Biochemist: The target is the heterocyst frequency control protein PatD from Cyanophyceae.

Target sequence: MLSTSHNRAYQDFLTLLTKFVEKLAKQEQESPQSEIEQNFHELSSWFAENVAQLSSQDLPPAIASRWQGVQTEILREFKLLSTDILFLAASRQQTTQLKRLKSINERLTKLISYCQIMLKNDN

Starting minibinder: SEMERLTAEIYAFAQGLPFIPPTPAGFAEHGRRLTRMKRRLHRVKRALEAAAERDPEAEEDILMLIEDDEILYRLLGERVRRAARGEPQ

This is the structural model for those sequences.
């Protein structure tokens, strides 16, 4: 089982990811450039201070091994998301903006899935 | 595949941009590093253009990567210019 602090971090991350998805959907209807960078900066700053700082120090070895595999994927996927946000924010072509938004939503879906896996690992 | 490798190279360059120190004191050394990075990005862009000619069915994905490469050229140039002026990044 993950520690209480690990579970809290992934529950909070799941909540923030879900809110970001909702904000992104609203921005697609109006203007995607108005708030996406600020909303992502807040998420990224929180992620760096909370999820990225988690360690295996207080986890039993078998749990730590399983946790590390998924945590490594979360860190990698969040970096890829950050890169997609950078490219979207600087993009000027509507067709590539739409393709980039699709990629961003796919990465958010993966990150949400990883959070759910971490929260479900009580079995 | 060649597309997956080129995609990975573009993302690796983008993820490396924050680690280029933007200081005037190190400008000559950082200028050489940035020139090498620009050359690598330029090679990736040529490979993507060639791939687009060979595989029209992947055109939108390739065009997206070409735009990403152009964005990286802009961001890299701005970091170099800011460092030359002594401005924070």
């Amino acid at each position: 089982m993950l520690s209480t602090s690990h579970n809290r971090a992934y529950q909070d991350f799941l909540t923030l990811l879900t809110k970001f998805v909702e904000k992104l959907a609203k921005q697609e209807q109006e203007s995607p450039q108005s708030e996406i960078e600020q909303n992502f900066h807040e998420l990224s700053s929180w992620f760096a201070e909370n999820v990225a700082q988690l360690s295996s120090q207080d986890l039993p070895p078998a749990i730590a091994s399983r946790w590390q595999g998924v945590q490594t994927e979360i860190l990698r996927e969040f970096k890829l998301l950050s890169t997609d946000i950078l490219f979207l924010a600087a993009s000027r072509q509507q067709t590539t903006q739409l393709k980039r938004l699709k990629s961003i939503n796919e990465r958010l879906t993966k990150l949400i899935s990883y959070c759910q896996i971490m929260l479900k690992n009580d079995n | 595949s060649e597309m997956e490798r080129l995609t990975a190279e573009i993302y690796a360059f983008a993820q490396g941009l924050p680690f280029i120190p933007p200081t005037p004191a190190g400008f000559a050394e950082h200028g050489r590093r940035l020139t090498r990075m620009k050359r690598r990005l330029h090679r990736v862009k040529r490979a993507l253009e060639a791939a687009a000619e060979r595989d029209p069915e992947a055109e939108e994905d390739i065009l997206m990567l070409i735009e990403d490469d152009e964005i990286l050229y802009r961001l890299l140039g701005e970091r170099v210019r800011r460092a030359a002026r002594g401005e924070p990044q």

Structural biologist: Every structure here is predicted, and each effect comes from comparing computed interfaces rather than from measurement.

Biochemist: What does L72→V/R74→Q, in the binder's third helix, do?

Structural biologist: It ranks far worse than the start, which stays our working design. L72 originally rests against target F87, and R74 hydrogen-bonds to the backbone of target A90. Shorter side chains may not reach these partners, but the mutant cannot be placed reliably.

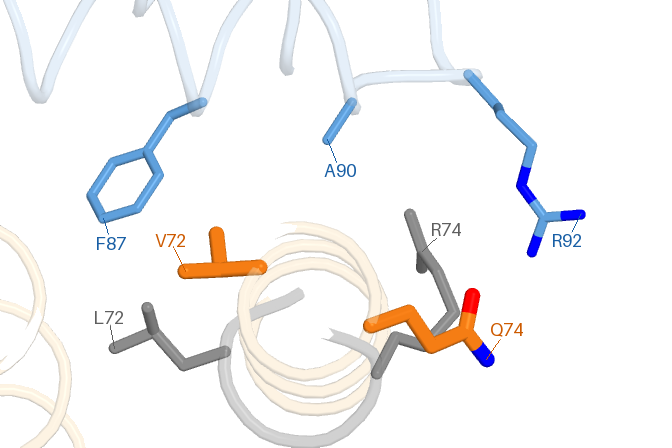
L72→V/R74→Q beside target F87, A90 and R92, with old side chains gray, new ones orange and target residues blue. Dashes in these pictures mark polar contacts in a single prediction; the text counts only contacts that most of the models share.

Biochemist: And E67→L/D68→P, in the same helix?

Structural biologist: Predicted binding is much weaker. E67 hydrogen-bonds to target T96 and the R92 backbone, while D68 forms a salt bridge with target R100. The mutant's placement is uncertain, but neither new side chain can make those bonds, and proline probably disrupts the helix.

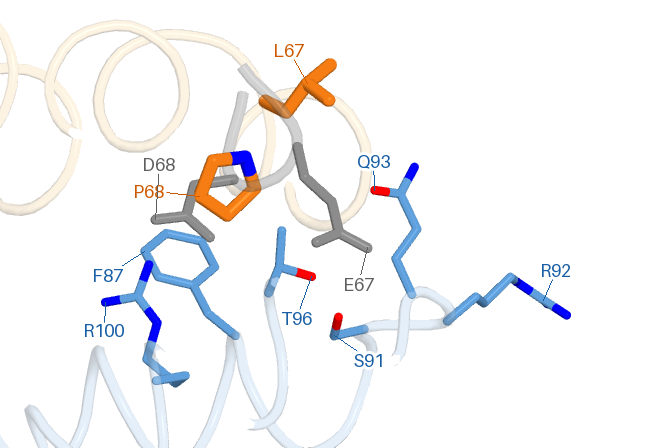
E67→L/D68→P overlaid on the earlier pose, near target F87, R92, T96 and R100.

Biochemist: How about E29→A/D68→N, in the second and third helices?

Structural biologist: This ranks better and becomes the working design. Binder position 29 has no steady target contact either way. N68 still touches target F87, trading the salt bridge to target R100 for a hydrogen bond. R100 gains a salt bridge with binder E67 and loses its hydrogen bond to binder Y11. That rearrangement may help, though neither replacement can be credited alone.

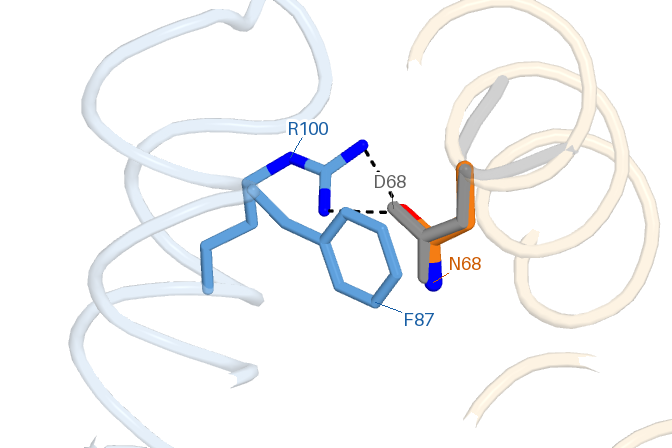
D68→N with target F87 and R100.

Biochemist: What happens with Y11→W/A14→I, in the first helix?

Structural biologist: The mutant ranks far lower than the working design. Y11 lies against target L80, T83, D84 and F87 and hydrogen-bonds to D84, while A14 only grazes that surface. Neither W11 nor I14 keeps a steady contact, suggesting that the added bulk fits poorly.

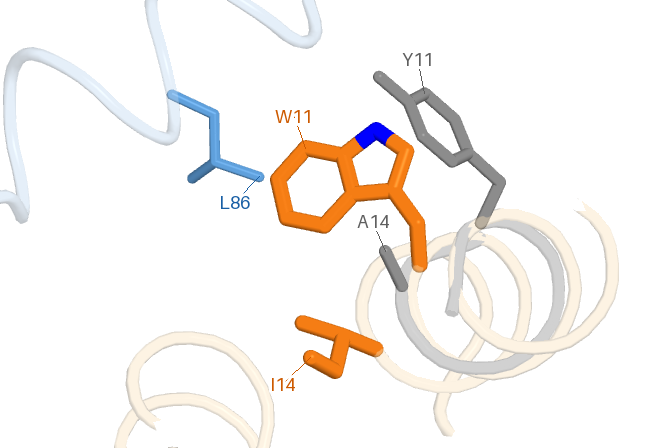
Y11→W/A14→I near target L86, with the old binder overlaid on the new pose.

Biochemist: And E67→I/I71→E, in the third helix?

Structural biologist: It is predicted to bind far worse, and no dependable arrangement emerges. Isoleucine cannot reproduce E67's hydrogen bonds to the target's S91–Q93 loop. I71 nestles against target F87, A90 and S91, a largely nonpolar patch where burying a charge is probably costly.

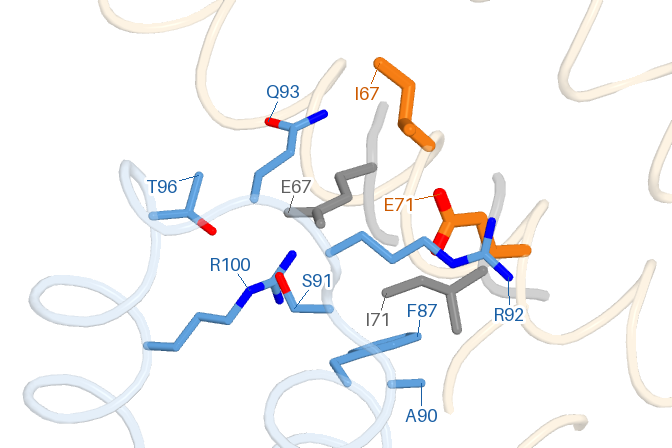
E67→I/I71→E on the earlier pose, with target F87, A90, S91 and R100.

Biochemist: What about A14→L/M64→F, in the first and third helices?

Structural biologist: That ranks much lower. A14 skims target T83 and F87, and flexible M64 lies along target T96, K99 and R100. A larger leucine or a rigid ring could crowd these spots, although the new contacts cannot be read with confidence.

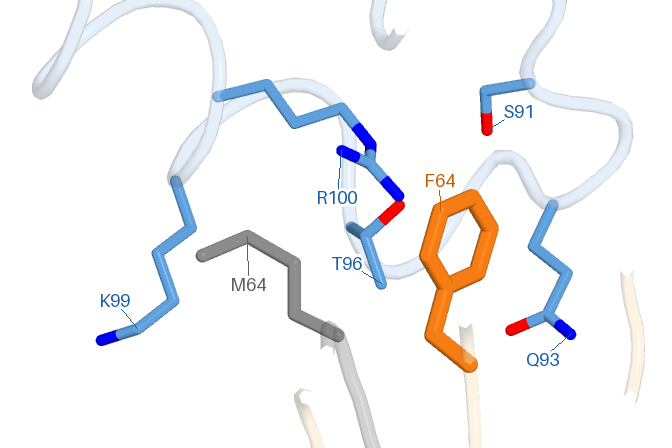
M64→F on the earlier pose, near target T96, K99 and R100.

Biochemist: How does M64→D/E67→H, in the third helix, fare?

Structural biologist: It is predicted to bind much more weakly, with no trustworthy placement. Aspartate might seem suited to target K99 and R100, but it lacks methionine's long nonpolar surface. Histidine, being mostly neutral, would also give up E67's salt bridge to R100.

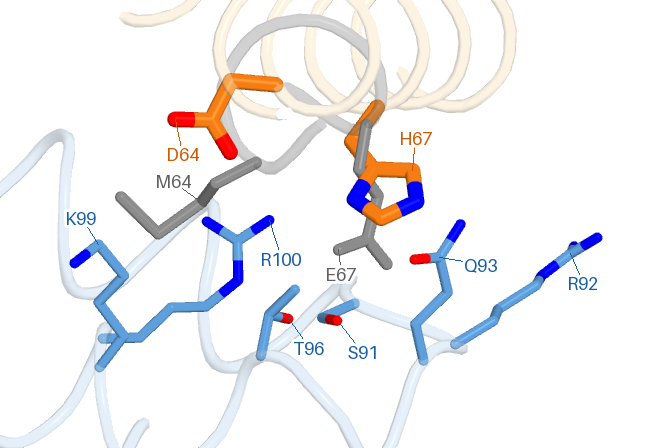
M64→D/E67→H on the earlier pose, with target S91, T96, K99 and R100.

Biochemist: And Y11→F/Q15→N, in the first helix?

Structural biologist: This one ranks far worse. F11 touches the same target residues as tyrosine but has no hydroxyl to bond with target D84. Q15 brushes target K79, L80 and T83, whereas N15 brushes only K79. The missing hydrogen bond is a plausible cause, though the pair does not isolate it.

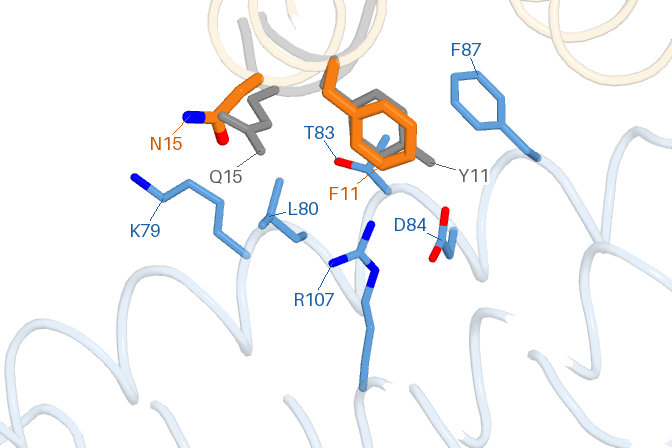
Y11→F/Q15→N among target K79, L80, T83, D84 and F87.

Biochemist: What comes of E67→A/L75→V, in the third helix?

Structural biologist: A much lower ranking. Alanine has none of the polar atoms that link E67 to the target loop and R100, and valine may fall short of target L86, which L75 touches. Where this mutant would sit is unclear.

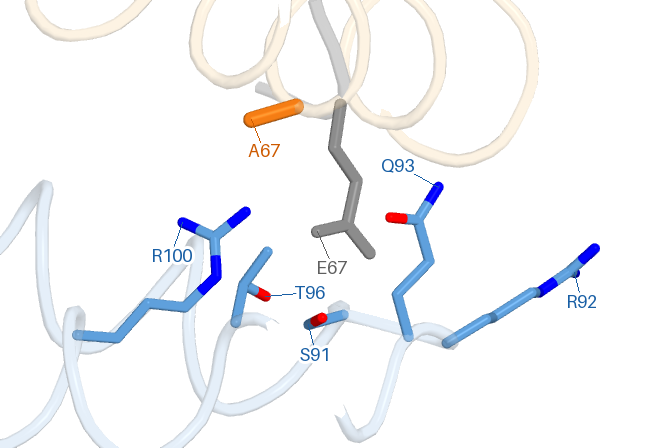
E67→A on the earlier pose, near target S91, R92, Q93, T96 and R100.

Biochemist: And E67→Q/E70→R, a turn apart on that helix?

Structural biologist: Predicted binding is far worse, and the complex is poorly defined. Glutamine keeps E67's length but loses the charge that pairs with target R100. E70 only grazes target Q93, yet arginine there adds positive charge facing an already basic region. Either could contribute.

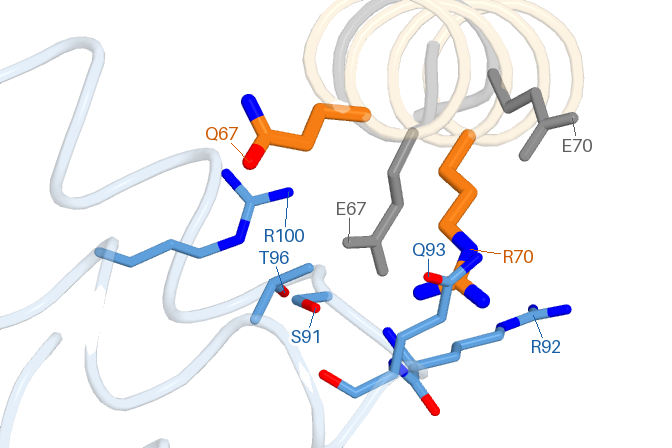
E67→Q/E70→R on the earlier pose, with target R92, Q93 and R100.

Biochemist: What does D61→L/R74→W do, also in the third helix?

Structural biologist: It ranks far lower, without a reliable position on the target. Leucine cannot keep D61's salt bridge to target K99. R74 bonds to the target's A90 backbone and lies against its R92 despite their like charges, a fit that bulky tryptophan may not manage.

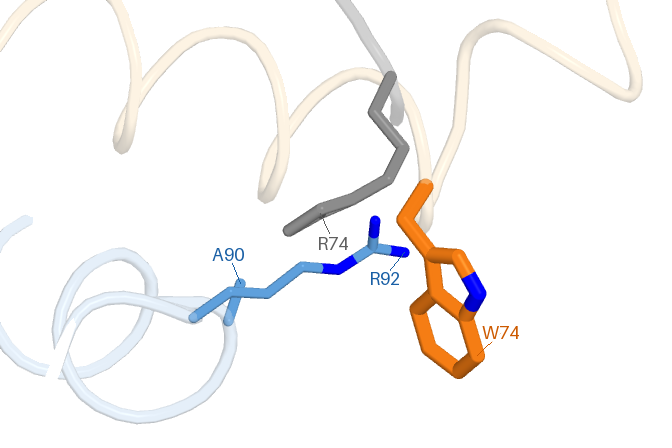
R74→W on the earlier pose, beside target A90 and R92.

Biochemist: How about E67→D/L72→F, along the same helix?

Structural biologist: The prediction is much weaker binding. D67 keeps the salt bridge to target R100 and the hydrogen bond to target S91, but loses those to T96 and the R92 and Q93 backbone. F72, like leucine, touches target F87. Glutamate's extra reach seems valuable, though the larger ring may share the blame.

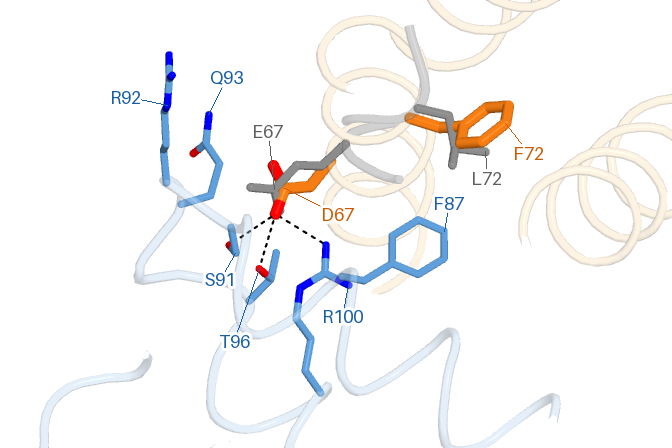
E67→D/L72→F with target F87, S91, R92, Q93, T96 and R100.

Biochemist: And Q15→N/I71→M, in the first and third helices?

Structural biologist: It ranks much worse, and its contacts are too uncertain to describe. Q15 is peripheral, whereas branched I71 fits against target F87, A90 and S91, perhaps more snugly than flexible methionine can. However, both mutants containing N15 do poorly, so that replacement may matter too.

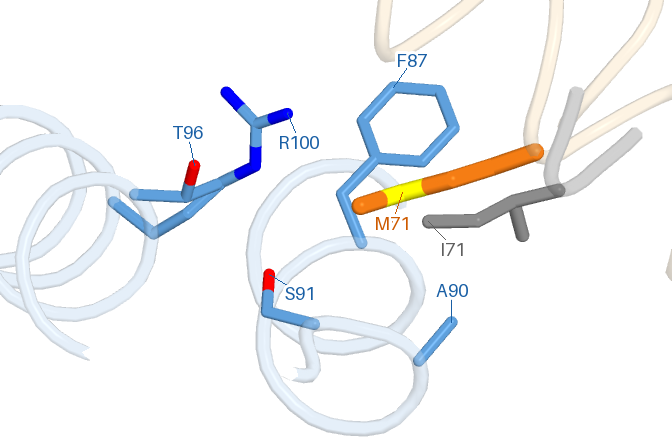
I71→M near target F87, A90 and S91.

Biochemist: What about A50→G/D69→N, in the second and third helices?

Structural biologist: This mutant is predicted to bind more tightly and takes over as the working design. Neither position has a steady target contact before or after, so the contacts do not explain the gain.

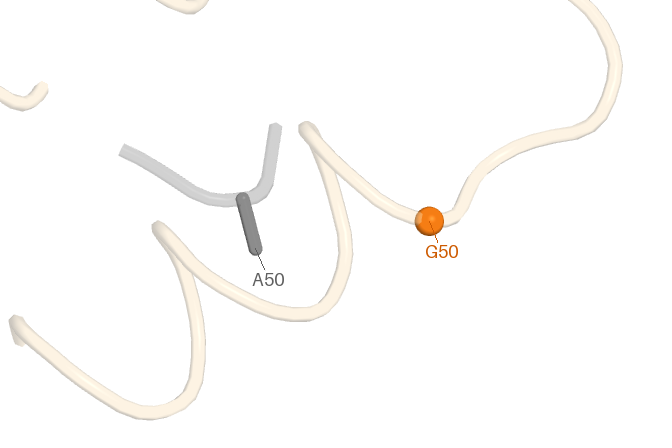
A50→G, with the old binder overlaid on the new pose and no target residue close enough to draw.

Biochemist: And E60→L/D61→L, in the third helix?

Structural biologist: It ranks about the same, so the working design stands. E60 scarcely reaches target K99, while L60 rests on target T96 and K99. L61 still touches K99 but loses the salt bridge, which the added packing may offset. This tolerance points toward R74→W as the problem in the earlier D61→L mutant.

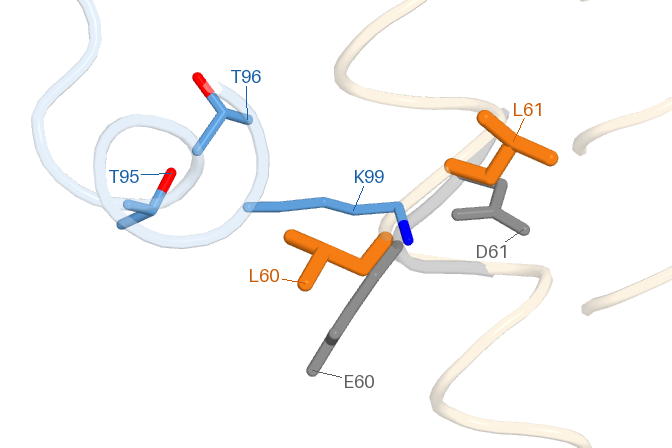
E60→L/D61→L beside target T95, T96 and K99.

Biochemist: How does D61→W/L72→W, in that helix, compare?

Structural biologist: It ranks far lower and is set aside. D61 pairs with target K99 and L72 meets target F87. The tryptophans have no dependable placement, but may be too large for one or both sites.

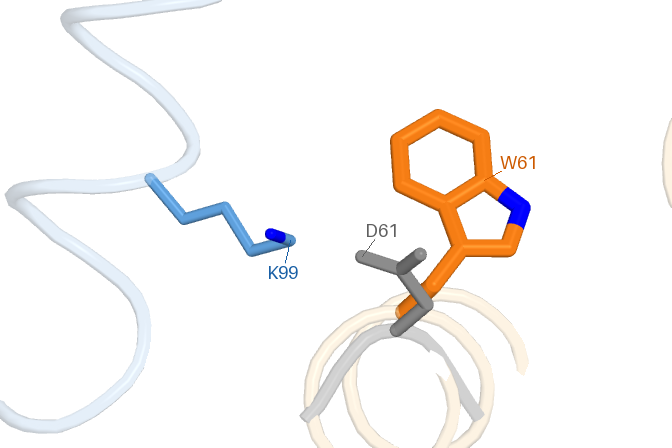
D61→W on the earlier pose, beside target K99.

Biochemist: Which design ranks highest overall?

Structural biologist: The one carrying E29→A/A50→G/D68→N/D69→N. It is predicted to bind far better than the start, with a confidently modelled interface.

Final sequence: SEMERLTAEIYAFAQGLPFIPPTPAGFAAHGRRLTRMKRRLHRVKRALEGAAERDPEAEEDILMLIENNEILYRLLGERVRRAARGEPQ

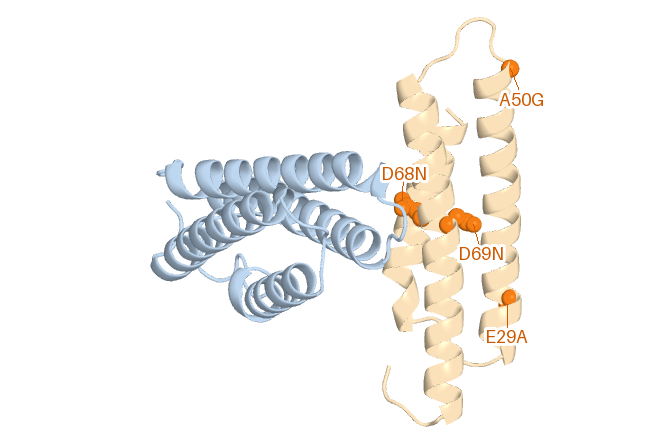
The final complex, with the target pale blue, the binder pale orange and side chains that differ from the start as orange spheres.

Biochemist: So what does this target want from a binder?

Structural biologist: The predictions favor nonpolar packing around target F87, supplied by binder I10, Y11, I71 and L72, with L75 against target L86 and flexible M64 along target K99 and R100. Polar contacts frame that patch. Binder position 11 seems to want a ring with a hydroxyl for target D84, and position 67 a glutamate, with both the charge for target R100 and the reach for T96 and the S91–Q93 loop. Binder N68 hydrogen-bonds to R100, and binder R74 to the target's A90 backbone. The salt bridge from binder D61 to target K99 looks negotiable when leucines occupy positions 60 and 61.

They disfavor mutants that replace binder E67, enlarge positions 11 and 14, resize L72, put charge at 64 or 71, or insert proline into the third helix. Because the replacements come in pairs, these single-position preferences remain inferences.